The target is a DUF3861 domain-containing protein from Bacillota, and the sequence used here may cover just one domain of it.

Target sequence: MNSSISLTIYDDQDEILAEFTETRIRWGIIEDVVDLSEKLYGKSEREAIQAMGTFIQLVFPKLTKELLRQADVNDIKICFQQIVNVVKNIEGNSEKNVETVKPL

The site is a mostly helical surface where hydrophobic side chains lie alongside charged and polar ones. The starting design, a 79-residue minibinder, meets it mainly through helix 1, with support from helix 3.

Starting binder: SIGMEAALYIQVAKNMLELFMLYSALKNSGRFSKEEIREALERKIEEYERFMRKEFPEFPELIEKAVDAYREFRRQMLQ

This is the structural model for those sequences.
């Protein structure tokens, strides 16, 4: 099981240009979610799409705008779903706090 | 809960991206009128509302704002 968030960038021949992986969402991303929400309600298609891209770059600090522009949109969608899943579990039980041999 | 509220905002972003993807697919196919595309997008927005009310029941006001935002996003795309 991987509680990871990932994005792979491919070239026109489906060869890997870059891979990005994060295993958890740091607190700073929670603050950035508020900024994202404000831009999603900004009434401009351009602003909403730009805010989504900026948010993904905040999740993956090494992701450049040029590499992001090459990302498959379906992979970006999947990445958002992965982020949703990880963030939903922040206040719930974490699978990492359950060990197979934990004493009472 | 902060985690659930944050997850909702990210879900809203995912839904908007999906609306854009659906619009683009229908528009580029050349097979649908603006009115047919509008109706398809509206059906999808209603699906998102049902999903969000089921999965994020603690945030009815935020869901209402998200649905309003989806409809405005649809309007901008169909301009």
């Amino acid at each position: 099981m991987n509680s990871s968030i990932s994005l792979t960038i491919y070239d026109d021949q489906d060869e890997i240009l870059a891979e990005f992986t994060e295993t958890r969402i740091r607190w700073g991303i929670i603050e950035d979610v508020v900024d994202l929400s404000e831009k999603l309600y900004g009434k401009s298609e351009r602003e909403a799409i730009q805010a989504m891209g900026t948010f993904i770059q905040l999740v993956f600090p090494k992701l450049t705008k040029e590499l992001l522009r090459q990302a498959d949109v379906n992979d970006i969608k999947i990445c958002f779903q992965q982020i949703v899943n990880v963030v939903k579990n922040i206040e719930g039980n974490s699978e990492k706090n359950v060990e197979t041999v934990k004493p009472l | 809960s902060i985690g659930m509220e944050a997850a909702l905002y990210i879900q809203v972003a995912k839904n908007m991206l999906e609306l854009f993807m659906l619009y683009s697919a229908l528009k580029n196919s050349g097979r649908f009128s603006k009115e047919e595309i509008r109706e398809a997008l509206e059906r999808k927005i209603e699906e998102y509302e049902r999903f969000m009310r089921k999965e994020f029941p603690e945030f009815p006001e935020l869901i209402e704002k998200a649905v309003d935002a989806y409809r405005e996003f649809r309007r901008q795309m169909l301009q």

All structures and effects on binding here are computed rather than measured, and reflect how a model judges the interface. Each variant is built from and compared with the best design so far, called the parent. Substitutions are always in the binder.

## Variant 1: M16Y

Q: What does M16Y, in helix 1, do to the design?

A: It makes a far poorer predicted binder. Methionine lies against target L40 and M52, whereas tyrosine keeps only L40. Binder F73 also loses target A48, and binder Q76 loses its hydrogen bond to the backbone of target K43. A rigid ring probably fits badly where a flexible chain can settle.

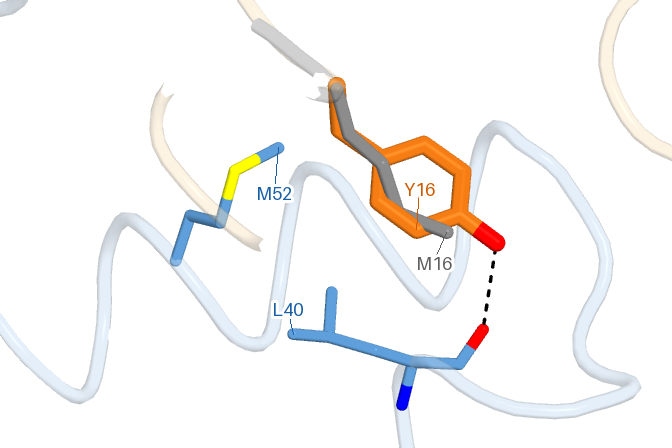
M16Y beside target L40 and M52, with the old side chain in gray, the new one in orange and target residues in blue. Each close-up shows one of several predicted models, with close polar atoms joined by dashes; the discussion ignores those that don't recur across predictions.

## Variant 2: F20M and M21N

Q: How do the neighboring helix 1 substitutions F20M and M21N fare?

A: By the model, this variant is much less likely to bind, and it cannot be placed reliably on the target. In the parent, F20 meets target E45 and I49, while M21 meets target V73, N74 and K77. Losing hydrophobic bulk may be the cause, though the two effects cannot be separated.

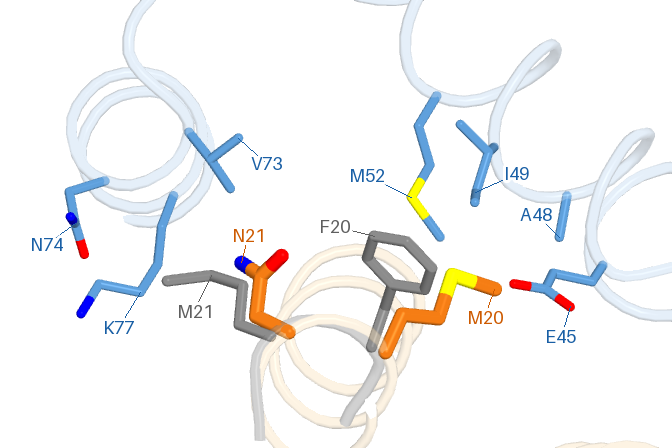
F20M and M21N laid onto the parent's pose, near target E45, I49, V73, N74 and K77.

## Variant 3: A7L and I10W

Q: What follows from A7L and I10W in helix 1?

A: The result is a much poorer predicted binder, with no dependable bound arrangement. The parent's A7 faces target V87 and K88, and its I10 nestles among target V33, F55, I83, V84 and V87. Either larger side chain could crowd this hydrophobic surface.

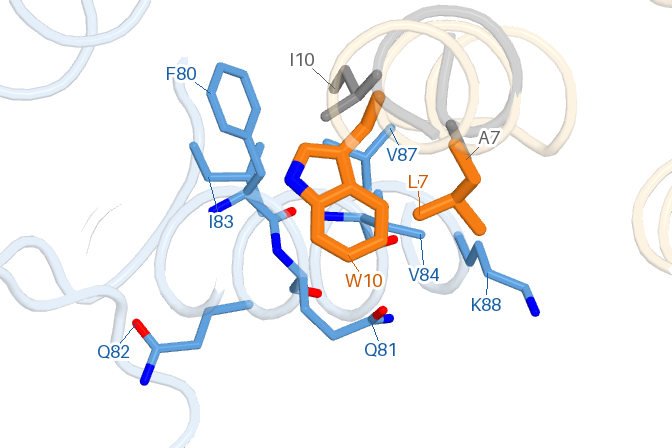
A7L and I10W laid onto the parent's pose, near target F80, I83, V84, V87 and K88.

## Variant 4: G3Y

Q: What is the effect of G3Y, near the start of helix 1?

A: G3Y gives a better predicted binder and becomes the parent. Glycine offers a backbone hydrogen bond to target E91; tyrosine instead rests on target I30 and I90. Binder I2 and A6 also reach target I30, and binder M4 reaches target E91, although binder I10 loses target V87. Covering more hydrophobic surface plausibly explains the gain.

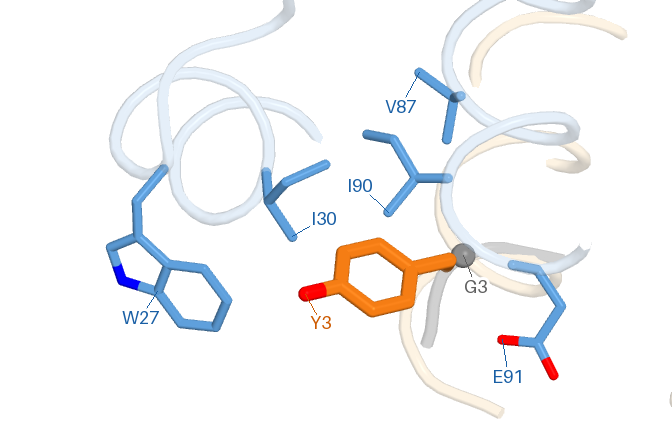
G3Y among target W27, I30, V87, I90 and E91.

## Variant 5: L62I and K65M

Q: How does the design respond to L62I and K65M in helix 3?

A: It is less likely to bind, by the model. Position 62 still only grazes target Y41, and methionine leans on that ring as lysine does. Losses appear elsewhere and may account for the decline: binder K14, A66 and Q76 stop packing against target K77, Y41 and S44, respectively.

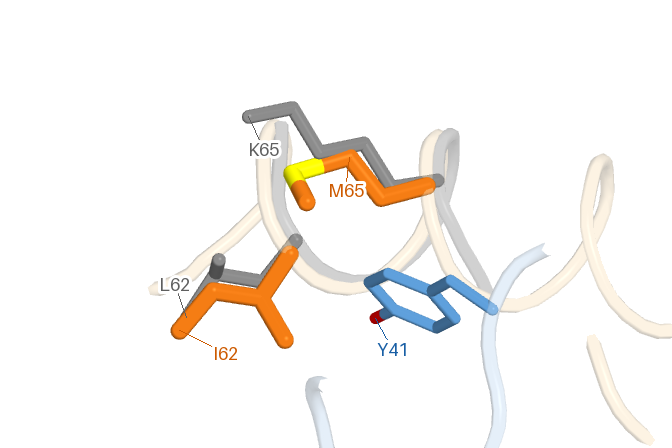
L62I and K65M beside target Y41.

## Variant 6: L17P and M21F

Q: What happens with L17P and M21F in helix 1?

A: The model rates binding far less likely and finds no trustworthy placement. The parent's L17 sits against target V73, I76, K77 and F80, with its M21 a turn away. Proline lacks the amide hydrogen a helix needs and probably distorts this stretch, though phenylalanine may contribute too.

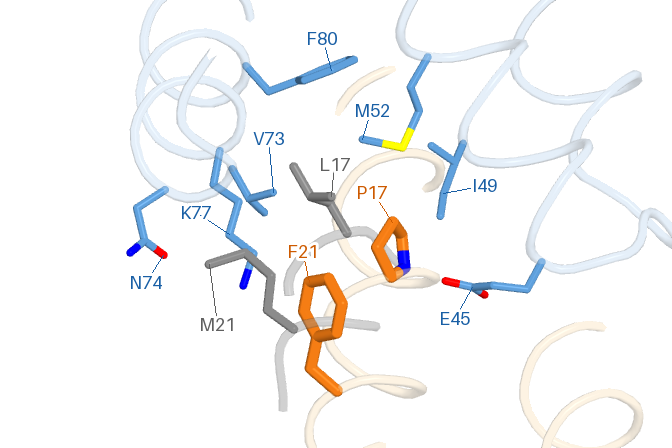
L17P and M21F laid onto the parent's pose, near target V73, N74, K77 and F80.

## Variant 7: K65Y

Q: How does K65Y, in helix 3, compare with the parent?

A: It is a poorer predicted binder. Tyrosine keeps the contact with target Y41, but binder M16, A66 and Q76 lose their packing against target M52, Y41 and S44, respectively. Together with variant 5, this suggests that a more hydrophobic side chain here brings no advantage over lysine.

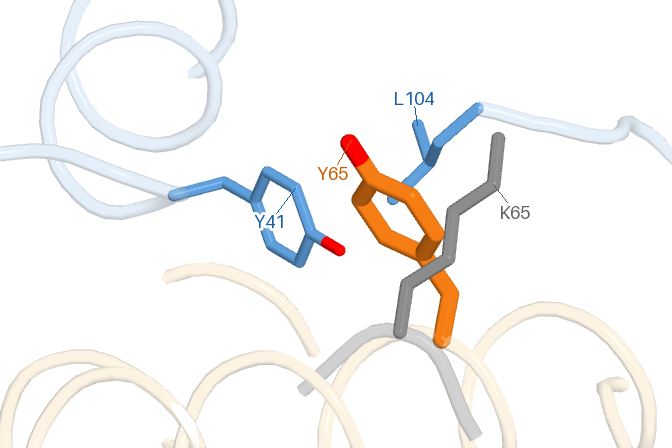
K65Y with target Y41 and L104.

## Variant 8: K14A

Q: What comes of K14A, in the middle of helix 1?

A: By the model, binding is about as likely as before, so the parent stays. Lysine lies along target K77, F80 and Q81 and hydrogen bonds to Q81; alanine retains only F80. Binder L17 gains target M52, while binder A66 loses target Y41. The lysine's contacts seem dispensable, or are offset by the new packing.

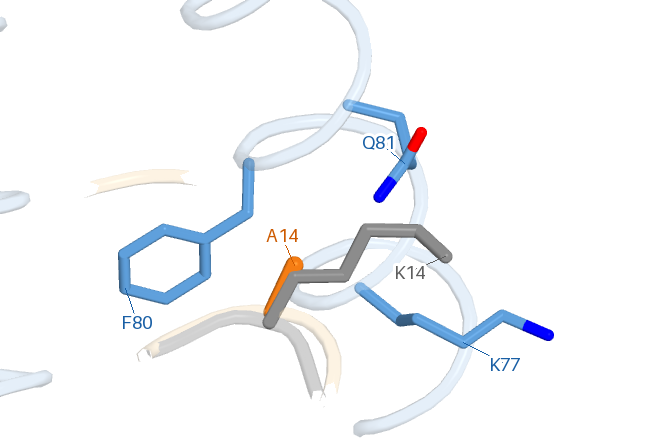
K14A beside target K77, F80 and Q81.

## Variant 9: Y9V

Q: What does Y9V, in helix 1, change?

A: The variant is more likely to bind, by the model, and is carried forward. Valine keeps tyrosine's contacts with target V33 and S37 and adds L36. Binder V12 and A13 gain target L40, and binder Y3 gains target V87, while binder A6 and A66 lose target I30 and Y41, respectively. The smaller side chain may let the helix seat more closely.

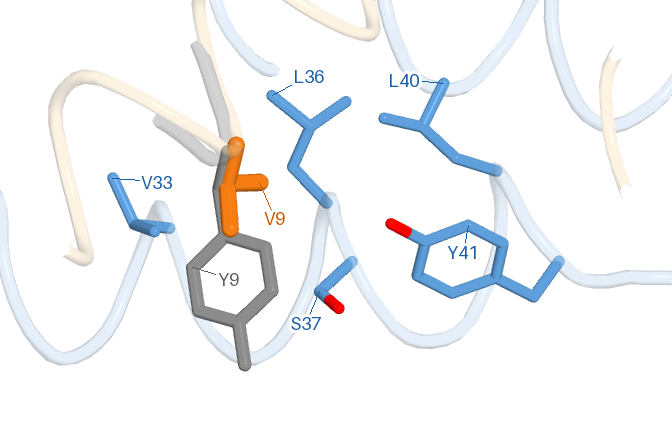
Y9V with target V33, L36, S37, L40 and Y41.

## Variant 10: E18K, M21S and A69S

Q: What results from E18K and M21S in helix 1, plus A69S in helix 3?

A: Together they make a far poorer predicted binder. Where M21 presses against target V73, N74 and K77, serine merely brushes V73 and K77. Binder K18 still touches target K77, now pairing like charges, and binder S69 keeps target Y41. Lost packing and charge repulsion are both plausible causes, but neither is isolated.

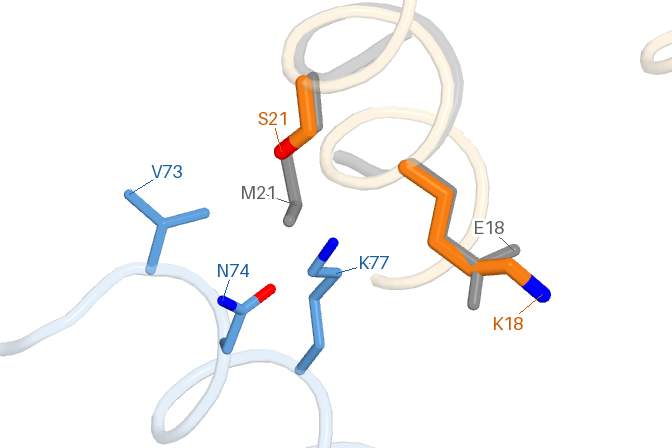
M21S and E18K near target V73, N74 and K77.

## Variant 11: Y48H, Q76S and M77L

Q: What results from Y48H in helix 2, plus Q76S and M77L in helix 3?

A: This is a better predicted binder, and all three substitutions pass into the parent. Binder Q76 hydrogen bonds to the backbone of target K43, S44 and E45; serine concentrates on E45, bonding to both backbone and side chain. Binder L77 also meets target E45, where the parent's methionine has no lasting contact, and binder F73 gains target A48. Position 48 makes no steady contact either way. A closer fit of helix 3 is a reasonable guess, but no single substitution can take the credit.

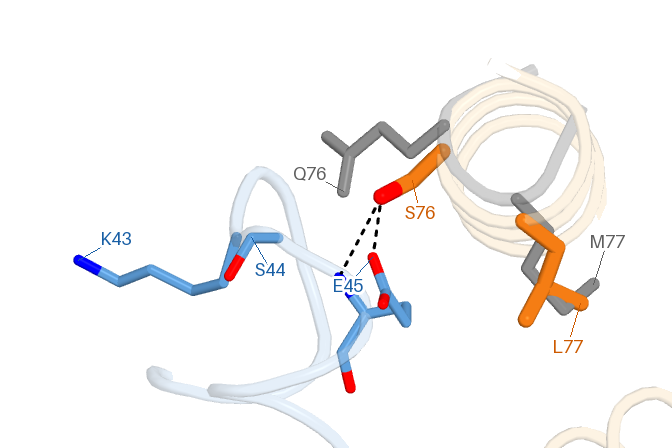
Q76S and M77L beside target K43, S44 and E45.

## Variant 12: E46R

Q: How does the charge reversal E46R, in helix 2, fare?

A: It is a comparable predicted binder and is not kept. Neither side chain engages the target consistently, which probably explains the indifference. Binder F56 gains contact with target K88, without evident benefit.

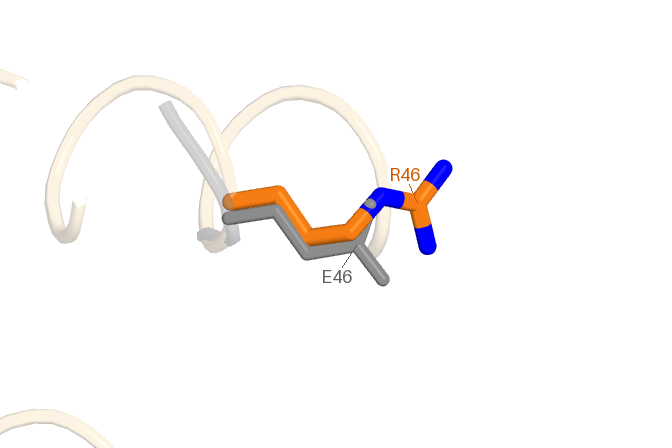
E46R, with no target residue close enough to be drawn.

## Variant 13: I10L, F20L and E58D

Q: What do I10L and F20L in helix 1 do alongside E58D in a loop?

A: The model finds binding less likely. Binder L10 keeps target V33, F55, F80 and I83 but drops V84. Binder L20 still meets target I49, and position 58 remains without a steady partner. Binder A13 and L17 gain target M52 as binder K14 loses target F80. These mixed changes do not identify a cause.

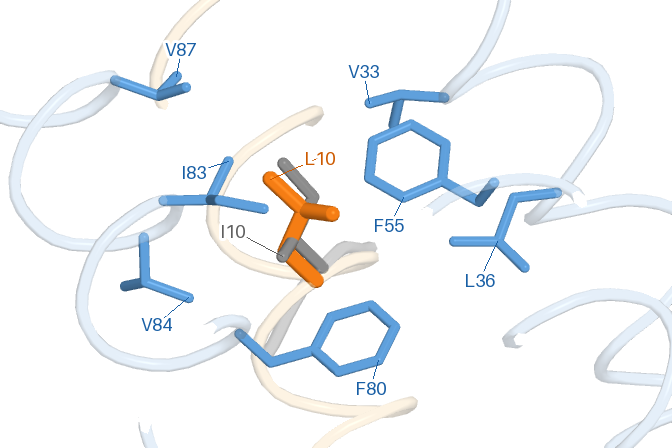
I10L among target V33, L36, F55, F80, I83, V84 and V87.

## Variant 14: N15D and E18D

Q: What is the effect of N15D and E18D in helix 1?

A: The modelled likelihood of binding is essentially unchanged, and the parent stands. Position 15 has no steady target contact before or after. Binder D18 keeps glutamate's contact with target K77 and adds a salt bridge, perhaps worth little because water competes for both charges.

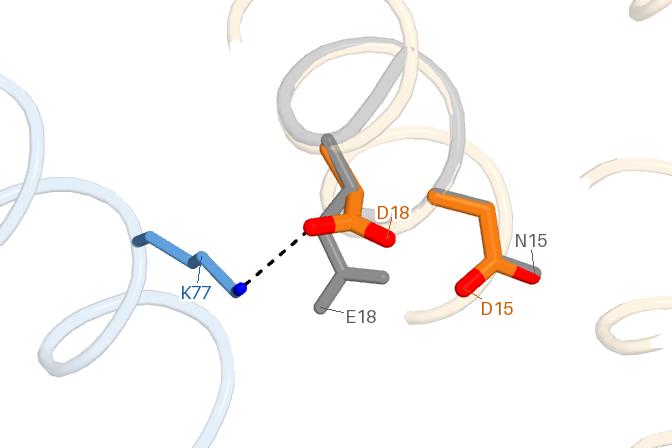
E18D and N15D with target K77.

## Variant 15: I10L and K14A

Q: What happens when I10L and K14A are combined in helix 1?

A: The pair yields a better predicted binder, which becomes the parent. Leucine again drops target V84, and alanine only skims target K77, F80 and Q81. Binder Q11 takes over the hydrogen bond to target Q81, and binder A13 and L17 gain target M52, while binder A13 and E18 lose target L40 and K77, respectively.

K14A alone is neutral in an earlier parent, and I10L appears in the poorer variant 13, so context seems to matter. The two may cooperate, or the other substitutions in variant 13 may mask a benefit of leucine.

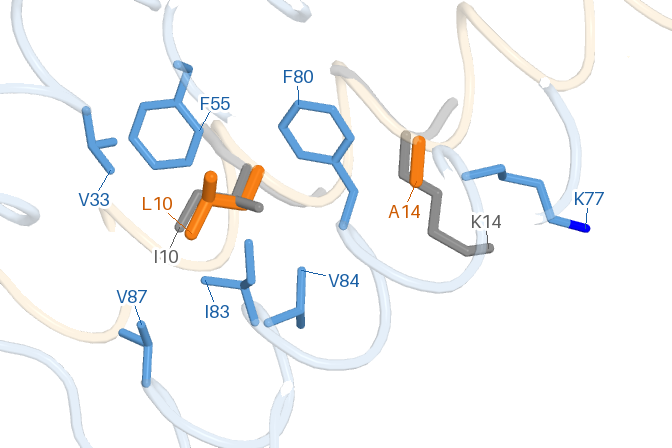
I10L and K14A among target V33, F55, K77, F80, I83, V84 and V87.

## Variant 16: Y3F, L10I and M16F

Q: What happens when Y3F, L10I and M16F are combined in helix 1?

A: By the model, binding becomes much less likely. Binder F3 keeps target I30 and I90 but loses V87, and binder I10 trades target F80 for V84. Binder F16 keeps target L40 but loses M52. Binder L17 also loses target M52, and binder F20 loses target I49 and V73. The echo of M16Y casts suspicion on the ring at position 16, though the other substitutions may share the blame.

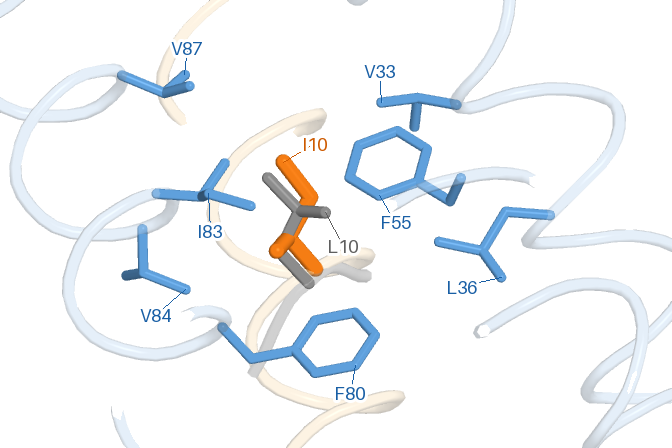
L10I among target V33, L36, F55, F80, I83, V84 and V87.

## What the target wants

The best design overall is variant 15, which carries G3Y, Y9V, I10L, K14A, Y48H, Q76S and M77L. It is a far better predicted binder than the start, with a confidently modelled interface.

Final binder: SIYMEAALVLQVAANMLELFMLYSALKNSGRFSKEEIREALERKIEEHERFMRKEFPEFPELIEKAVDAYREFRRSLLQ

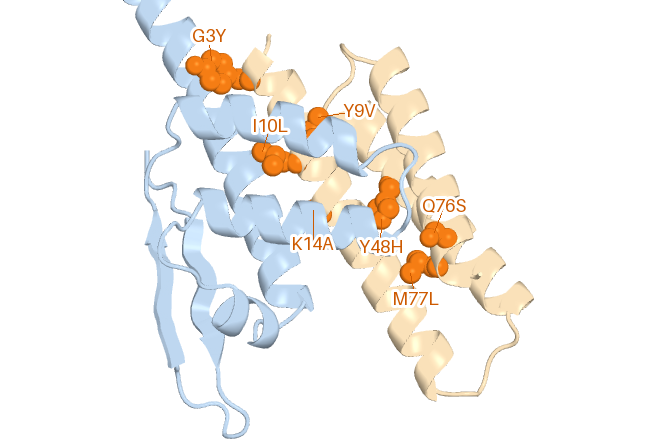
The final complex, with the target in pale blue, the binder in pale orange and side chains that differ from the start as orange spheres.

The predictions favor a continuous hydrophobic face on binder helix 1. At its start, they favor tyrosine at position 3 against target I30, V87 and I90, and a compact valine at 9 against target V33 and L36. Leucine at 10, facing target F55, F80 and I83, does well when paired with alanine at 14. Further along, the best design retains flexible M16 against target L40 and M52, and hydrophobic L17, F20 and M21 over the surface around target I49, V73 and F80.

On helix 3, the predictions favor keeping lysine at 65 beside target Y41. They also favor serine at 76 and leucine at 77 beside target E45, though these are tested only together with Y48H. Charge changes at binder 15 and 46 and a salt bridge from 18 bring no clear gain.

The predictions argue against an aromatic ring at binder position 16. Less certainly, because the substitutions come in groups, they also argue against enlarging 7 and 10 together, proline at 17, a positive charge at 18 and small polar side chains at 21.